# Binder substitutions against 6-phosphogluconolactonase

The surface covered by the binder lies toward the C-terminal end of the target sequence, where β-strands and their connecting loops present a mix of nonpolar and polar side chains. The target is 6-phosphogluconolactonase from Amorphochlora amoebiformis, possibly a single domain of it, and the binder is a 73-residue miniprotein. Every structure and binding effect described here comes from calculation, not experiment.

Target sequence: MPGAGPRHLCMHPKMNIAYVVNELDSSVSVIPLDNHGHPKNTTQVVGSLPNGFQAESTTAEILFHPSGSFVYVSNRVVGGEGIISCFKVDKQTGRLQAQSYHGSGGVCPRAMEMFADGRIMVVLNQDSDSIVSLFVDGSDGSLKTTGFKACCPSPVAAVSLN

Starting binder sequence: RRSVRRRLISASESSRVIGGRERYFVTQEFELTLRDGRRVRRDELEIVGERDPDDRRSVVRMRERRVAEEEER

Modelled complex:
């Protein structure tokens, strides 16, 4: 897509708040909306990765945990394994707090999707031609490999048929 | 709500050409285990990746299905 604007967006499940991935800045903007759906002033911008992270990276996809308590973003890291960032979502304000960071299980995690009521996450690693599944801990949002990795050429999008 | 952990029981993958499209099939079976070690339920995740002949990129479709609930004494 030409243009420099944010490429990925999701809505808070209960509040009128948009979460926008700033792909080239590796950040997420928290943007309340007015009654007509127009953006108000951004209330928060968080880095997708820890302060001081050195490798070149871009943020790709954003995904809410079905509980509404966590938000994940995928990060494409130049020359290395991708990283899934987990943010805790404040129930009253919708603001994000960095919670944890996890390897994506491959290279260029272009897409993510949730299953089993948020107990399984599937990650599509485009540049390693792989799909991995991760167990999701519902109490703190942490991710742990299931041990399974499947080969799938250049996976770029996931659609749940449930 | 009180799931302790989920364990991967089995997984398989294959591919074939159907209707001129390459399809990739992945099945994963998971087990939910309570803290006391009793097995409560099994879930199956079916993943189907499809690639058009003119496109190197795959779109992945996924379906979750509860396979069985077991309670052994």
């Amino acid at each position: 897509m030409p243009g420099a604007g944010p490429r990925h967006l999701c809505m808070h499940p209960k509040m009128n708040i948009a979460y926008v991935v700033n792909e080239l800045d590796s950040s997420v903007s928290v943007i309340p909306l007015d009654n007509h759906g127009h953006p108000k002033n951004t209330t928060q911008v968080v880095g997708s990765l820890p302060n001081g992270f050195q490798a070149e990276s871009t943020t790709a996809e954003i995904l809410f945990h079905p509980s509404g308590s966590f938000v994940y973003v995928s990060n494409r890291v130049v020359g290395g394994e991708g990283i899934i960032s987990c943010f805790k979502v404040d129930k009253q304000t919708g603001r994000l707090q960095a919670q944890s960071y996890h390897g994506s299980g491959g290279v260029c995690p272009r897409a993510m999707e949730m299953f089993a009521d948020g107990r399984i996450m599937v990650v599509l690693n485009q540049d390693s031609d792989s799909i991995v599944s991760l167990f999701v801990d519902g109490s703190d949002g942490s991710l742990k490999t299931t041990g399974f990795k499947a080969c799938c050429p250049s996976p770029v999008a996931a659609v749940s048929l449930n | 709500r009180r799931s302790v952990r989920r364990r991967l029981i089995s997984a398989s993958e294959s591919s074939r050409v159907i209707g001129g499209r390459e399809r990739y099939f992945v099945t994963q079976e998971f087990e939910l285990t309570l803290r006391d070690g009793r097995r409560v339920r099994r879930d199956e995740l079916e993943i189907v990746g499809e690639r058009d002949p003119d496109d190197r990129r795959s779109v992945v479709r996924m379906r979750e299905r509860r396979v069985a609930e077991e309670e052994e004494r």

The starting binder cannot be placed on the target with confidence. Each candidate makes substitutions in the best design so far and is compared with it.

## Candidate 1: R6K

What happens when lysine replaces Arg6 in the binder's first strand?

Prediction: The substitution is harmless but brings no gain. One long, positive side chain replaces another, and the binding position remains uncertain. The starting design stays.

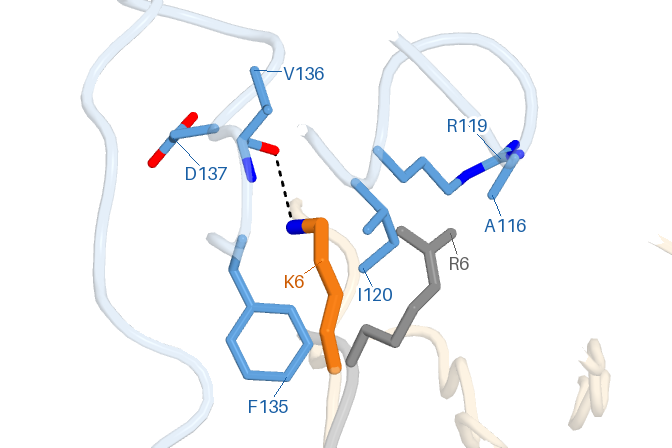
R6K near the target's Arg119, Ile120 and Phe135, with the old side chain gray, the new one orange and target residues blue. Only one of the repeated predictions is pictured each time, with dashes for its possible hydrogen bonds; the text counts only contacts that most of the models share.

## Candidate 2: L45R

How does arginine fare in place of Leu45 in the binder's third strand?

Prediction: Predicted affinity is lower, and L45R is dropped. A nonpolar side chain becomes charged, but neither design has a reliable placement, so contacts cannot explain the result.

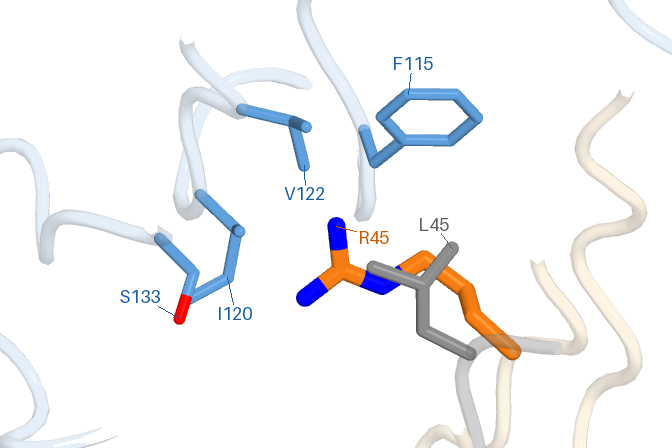
L45R with the target's Phe115, Ile120, Val122 and Ser133.

## Candidate 3: M62F

What does phenylalanine do in place of Met62 in the binder's fourth strand?

Prediction: M62F is expected to enhance affinity and is carried forward. The binder now takes a defined position. Phe62 rests against the target's Phe115, Val122 and Ala158, while its backbone hydrogen-bonds to those of target Val159 and Leu161. A rigid ring probably fills this nonpolar patch better than flexible methionine, helping to align the strands.

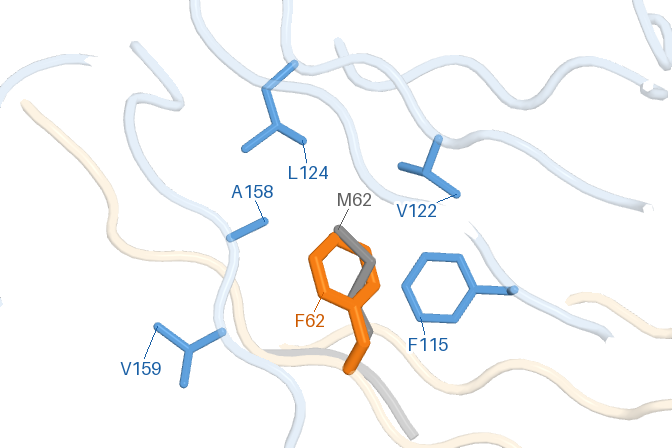
M62F with the target's Phe115, Val122, Leu124, Ala158 and Val159.

## Candidate 4: R61F

What follows when the neighboring binder residue, Arg61, becomes phenylalanine?

Prediction: This candidate comes out behind and is set aside. Arg61 lies against the target's Leu161, whereas the variant has no dependable placement. Adjacent side chains point to opposite faces of a strand, so position 61 may be more exposed, suiting arginine's charged tip better than a ring.

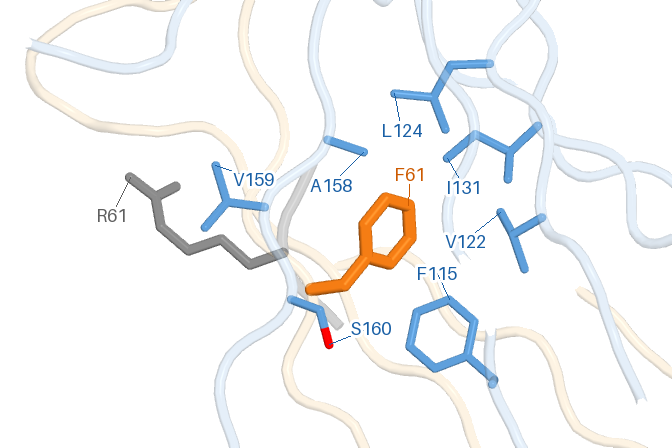
R61F with the target's Phe115, Ala158, Val159 and Ser160.

## Candidate 5: Q28Y

How does tyrosine compare with Gln28 in the binder's second strand?

Prediction: Q28Y is disfavored by the calculation and is not kept. Gln28 hydrogen-bonds to the target's Ser133 and touches its Phe148. With tyrosine, the binder's position becomes uncertain, perhaps because the larger side chain cannot reproduce the amide's bonding geometry.

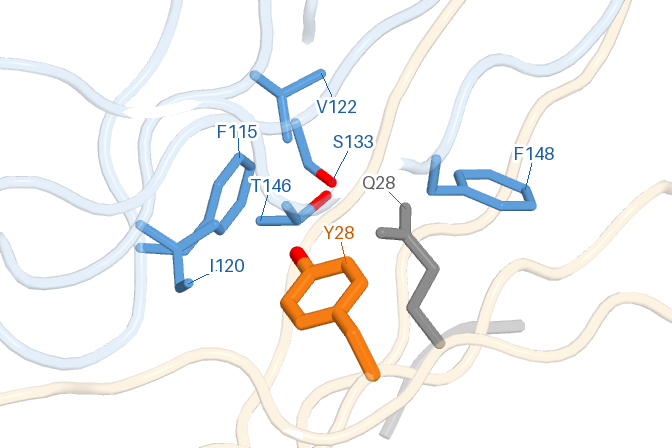
Q28Y laid onto the earlier design's pose, with the target's Ser133, Thr146 and Phe148.

## Candidate 6: R6M and A11S

What comes of placing methionine at 6 and serine at 11 in the binder's first strand?

Prediction: The pair is expected to reduce affinity, so neither is retained. Beforehand, Arg6 contacts the target's Phe135 and Ala11 its Phe148; afterward, no reliable arrangement emerges. Serine's hydroxyl may suit an aromatic neighbor less than alanine's methyl does, but the two effects cannot be separated.

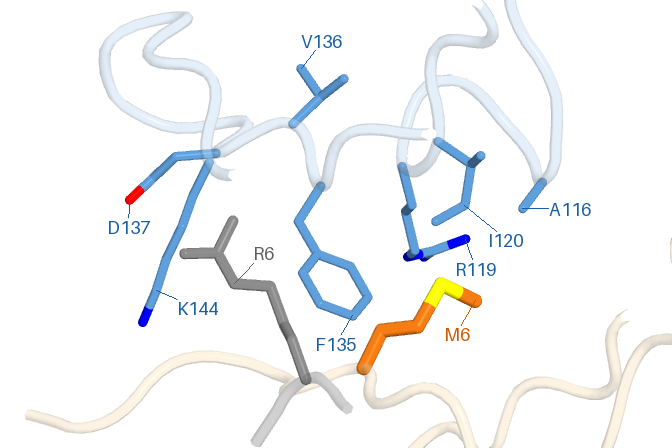
R6M with the target's Arg119, Ile120 and Phe135.

## Candidate 7: F62L

What happens when the binder's Phe62 becomes leucine?

Prediction: Predicted affinity is far lower, and Phe62 stays. The defined placement disappears, and with it any clear contact with the target's Phe115, Val122 and Ala158. Since methionine also leaves the binder unsettled, hydrophobicity alone seems insufficient here. The ring's size and flat shape probably matter.

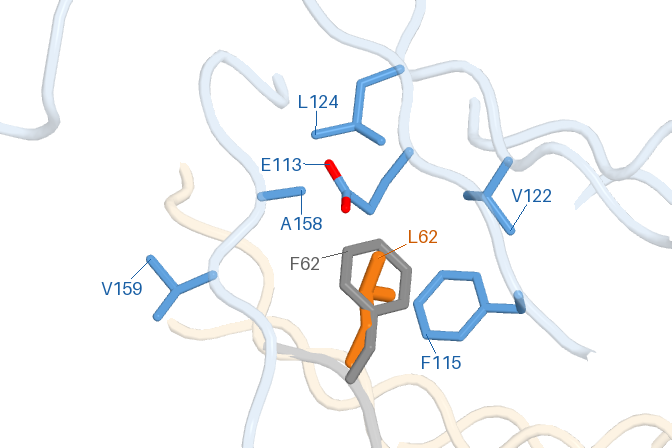
F62L with the target's Phe115, Val122, Leu124 and Ala158.

## Candidate 8: E13D and S58V

How does the binder respond to aspartate at 13 in its first strand and valine at 58 in a loop?

Prediction: Together they are predicted to be harmful and are discarded. Glu13 touches the target's Ala150 and hydrogen-bonds to the backbone of its Cys151. Ser58 makes backbone bonds with target Pro153, Ser154 and Val156, plus a side-chain bond to the Pro153 backbone. The variant cannot be positioned reliably. Aspartate has less reach and valine has no hydroxyl, so either could be responsible.

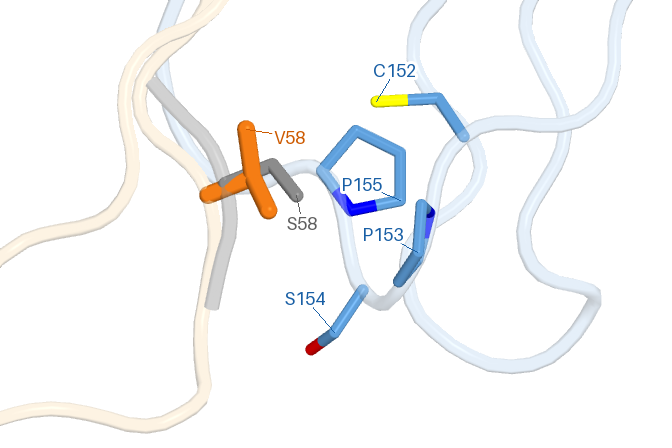
S58V with the target's Cys152, Pro153, Ser154 and Pro155.

## Candidate 9: A11L and R35Y

What is the effect of leucine at 11 in the binder's first strand with tyrosine at 35 in its second?

Prediction: The calculation disfavors this pair, and it is dropped. Ala11 sits against the target's Phe148, while Arg35 has no consistent target partner. The variant's placement is uncertain. Leucine might crowd Phe148, although an indirect effect of Tyr35 is also possible.

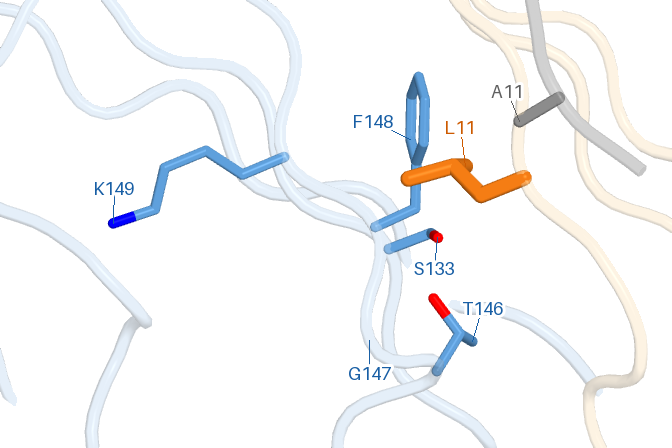
A11L laid onto the earlier design's pose, with the target's Gly147, Phe148 and Lys149.

## Candidate 10: R6M and E44L

What happens when R6M is combined with leucine at 44 in the binder's third strand?

Prediction: This candidate comes out ahead, and both substitutions are carried forward. Met6 keeps arginine's contact with the target's Phe135 and also reaches its Arg119 and Ile120. An uncharged chain plausibly suits these nonpolar and positive neighbors. Position 44 has no lasting target contact with either side chain. Elsewhere, binder Phe62 trades target Val122 for Glu113, and binder Val59 leaves target Pro2.

R6M also appears in the disfavored pairing with A11S, so the accompanying substitution matters, and methionine cannot take sole credit.

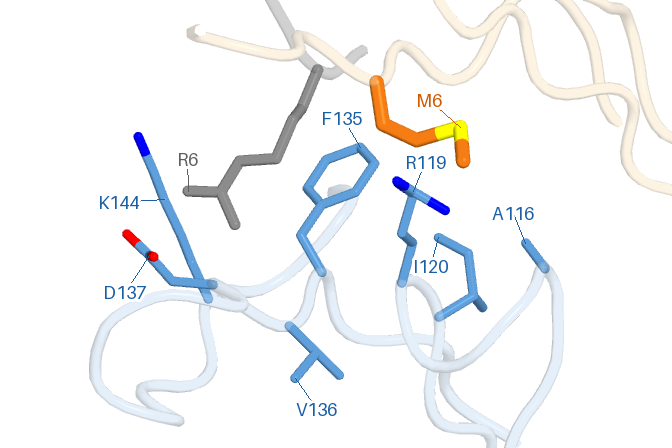
R6M with the target's Ala116, Arg119, Ile120 and Phe135.

## Candidate 11: L32N and R57K

How do asparagine at 32 in the binder's second strand and lysine at 57 in a loop fare together?

Prediction: Predicted affinity is about the same, and the best design so far stands. Leu32's packing against the target's Arg119 becomes a hydrogen bond from Asn32. Lys57 still touches target Val156, without Arg57's close approach to the like-charged target Arg110. Binder Val59 regains target Pro2, but binder Arg41 loses its salt bridge to target Asp117. These gains and losses may cancel.

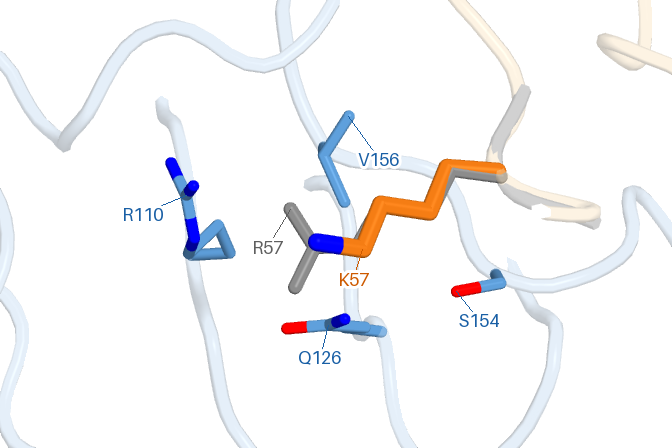
R57K with the target's Arg110, Ser154 and Val156.

## Candidate 12: A11E and R63N

What follows from glutamate at 11 in the binder's first strand and asparagine at 63 in its fourth?

Prediction: The pair is predicted to be harmful and is left behind. Glu11 keeps alanine's contact with the target's Phe148 but brings a charge beside the ring, which may be costly. Arg63 grazes target Leu161 and Asn162, while Asn63 grazes only Leu161. Binder Val60 gains target Pro155, and binder Phe62 returns from target Glu113 to Val122. The contacts do not single out a cause.

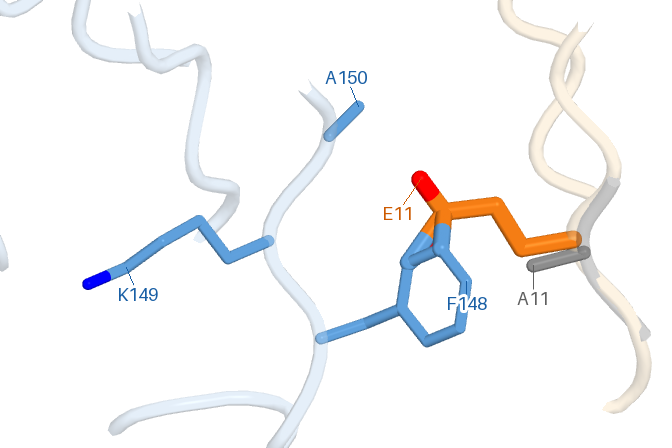
A11E with the target's Phe148, Lys149 and Ala150.

## Candidate 13: Q28Y

What does Q28Y do in a binder that now carries Met6 and Leu44?

Prediction: It is again expected to reduce affinity, and Gln28 stays. This time the contacts can be compared. Tyr28 presses against the target's Ser133 and Phe148, but glutamine's hydrogen bond to Ser133 is gone. Binder Leu8 and Val26 also lose touch with Phe148, suggesting that the bulky ring displaces its neighbors.

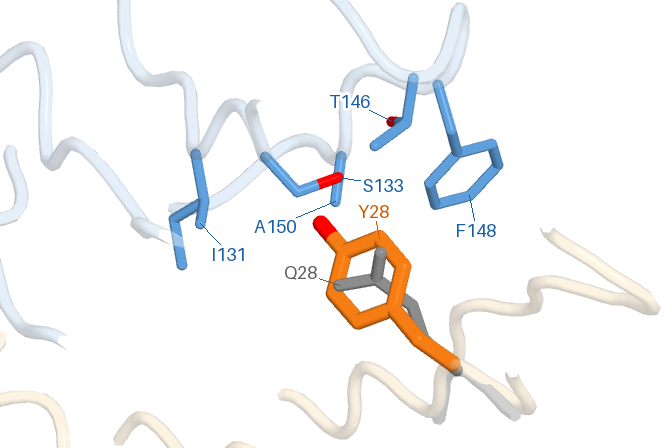
Q28Y with the target's Ile131, Ser133 and Phe148.

## Candidate 14: R16E and R51M

What results from glutamate at 16 in the binder's first strand and methionine at 51 in its third?

Prediction: Predicted affinity is higher, and both are kept. Position 16 has no regular target partner before or after, and Met51 meets the target's Pro153 just as Arg51 does. The contacts therefore leave the gain unexplained. Methionine may suit proline's nonpolar ring, or the binder's reduced positive charge may help.

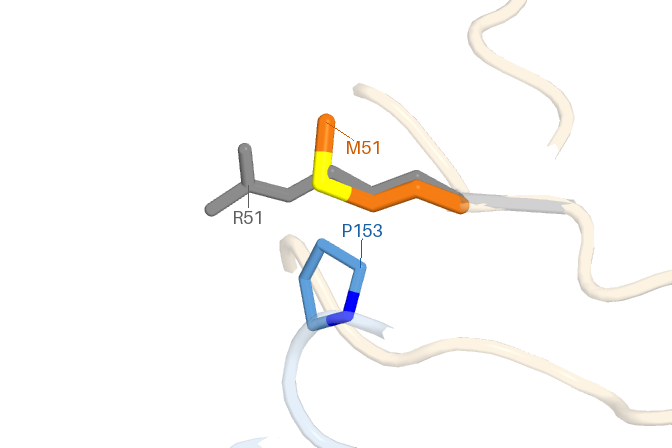
R51M with the target's Pro153.

## Candidate 15: F30Y and R63I

How does the binder fare with tyrosine at 30 in its second strand and isoleucine at 63 in its fourth?

Prediction: It comes out behind, so neither is adopted. Phe30 nestles against the target's Ile120 and Phe135, whereas Tyr30 touches its Ala116 instead. Ile63 makes fuller contact with target Leu161 than Arg63 does, but binder Leu8 loses target Phe148. Tyrosine's hydroxyl may push the ring off its nonpolar patch, though this pairing cannot establish that.

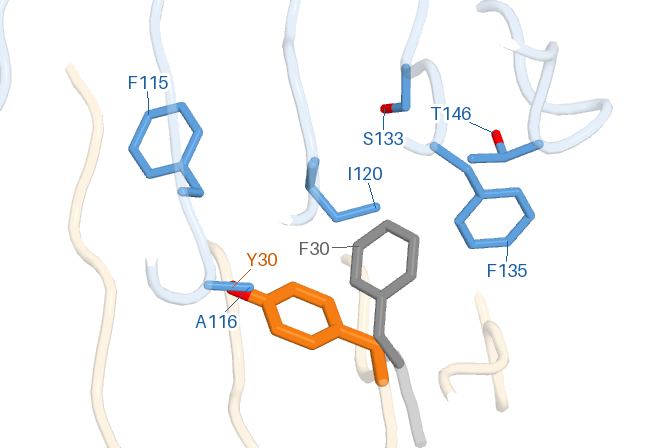
F30Y with the target's Ala116, Ile120 and Phe135.

## Candidate 16: S58H

What does histidine do in place of the binder's loop residue Ser58?

Prediction: S58H is favored by the calculation and is retained. Serine's side chain bonds to the target's Pro153 backbone; histidine bonds to the Ser154 backbone and also lies against Ser154 and Val156. Backbone pairing shifts from target Pro153, Ser154 and Val156 to Val156 and Ala157. The polar ring probably helps by supplying both a hydrogen bond and a packing surface.

Elsewhere, binder Leu8 gains target Gly147, Glu13 packs against target Cys151, and Tyr24 bonds to that cysteine's backbone. Binder Leu32 and Arg41 move away from target Arg119, and Arg41 loses its salt bridge to target Asp117.

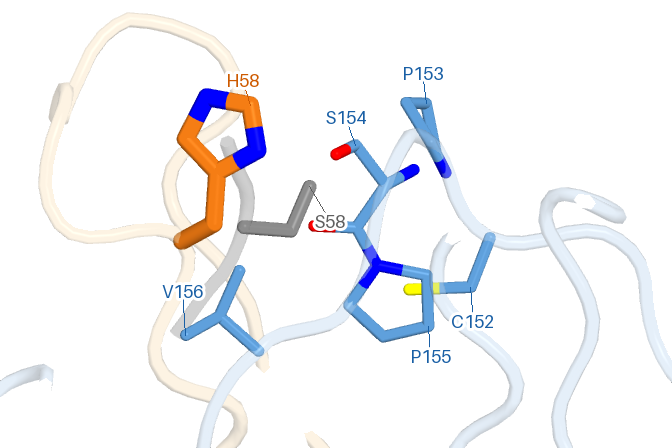
S58H with the target's Pro153, Ser154, Pro155 and Val156.

## The resulting design

The best design overall is candidate 16, carrying R6M, R16E, E44L, R51M, S58H and M62F. It comes out far ahead of the starting binder in the prediction, and its modelled interface is confident.

Final binder sequence: RRSVRMRLISASESSEVIGGRERYFVTQEFELTLRDGRRVRRDLLEIVGEMDPDDRRHVVRFRERRVAEEEER

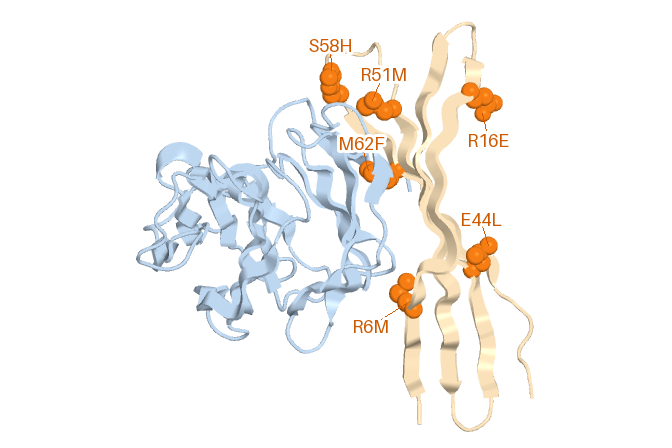
The whole final complex, with the target pale blue, the binder pale orange and side chains that differ from the start as orange spheres.

## What this target wants from a binder

The predictions favor a binder strand that pairs with the target's backbone from Val156 to Leu161, through binder His58, Val60 and Phe62. The clearest preference is for phenylalanine at 62, against target Phe115, Val122, Leu124 and Ala158. Histidine is favored over serine at 58, and arginine over phenylalanine at 61.

Nonpolar side chains carry much of the remaining modelled interface. Binder Met6 and Phe30 cover target Ile120 and Phe135; Leu8, Ala11 and Val26 surround target Phe148; and Met51 meets target Cys152 and Pro153. Among them, binder Gln28 hydrogen-bonds to target Ser133, while Glu13 and Tyr24 bond to the target's Cys151 backbone.

The calculations argue against leucine or methionine at binder position 62, tyrosine at 28 and arginine at 45. Replacing Ala11, Glu13, Phe30 or Arg63 is disfavored only in paired substitutions, so keeping them is more tentative advice.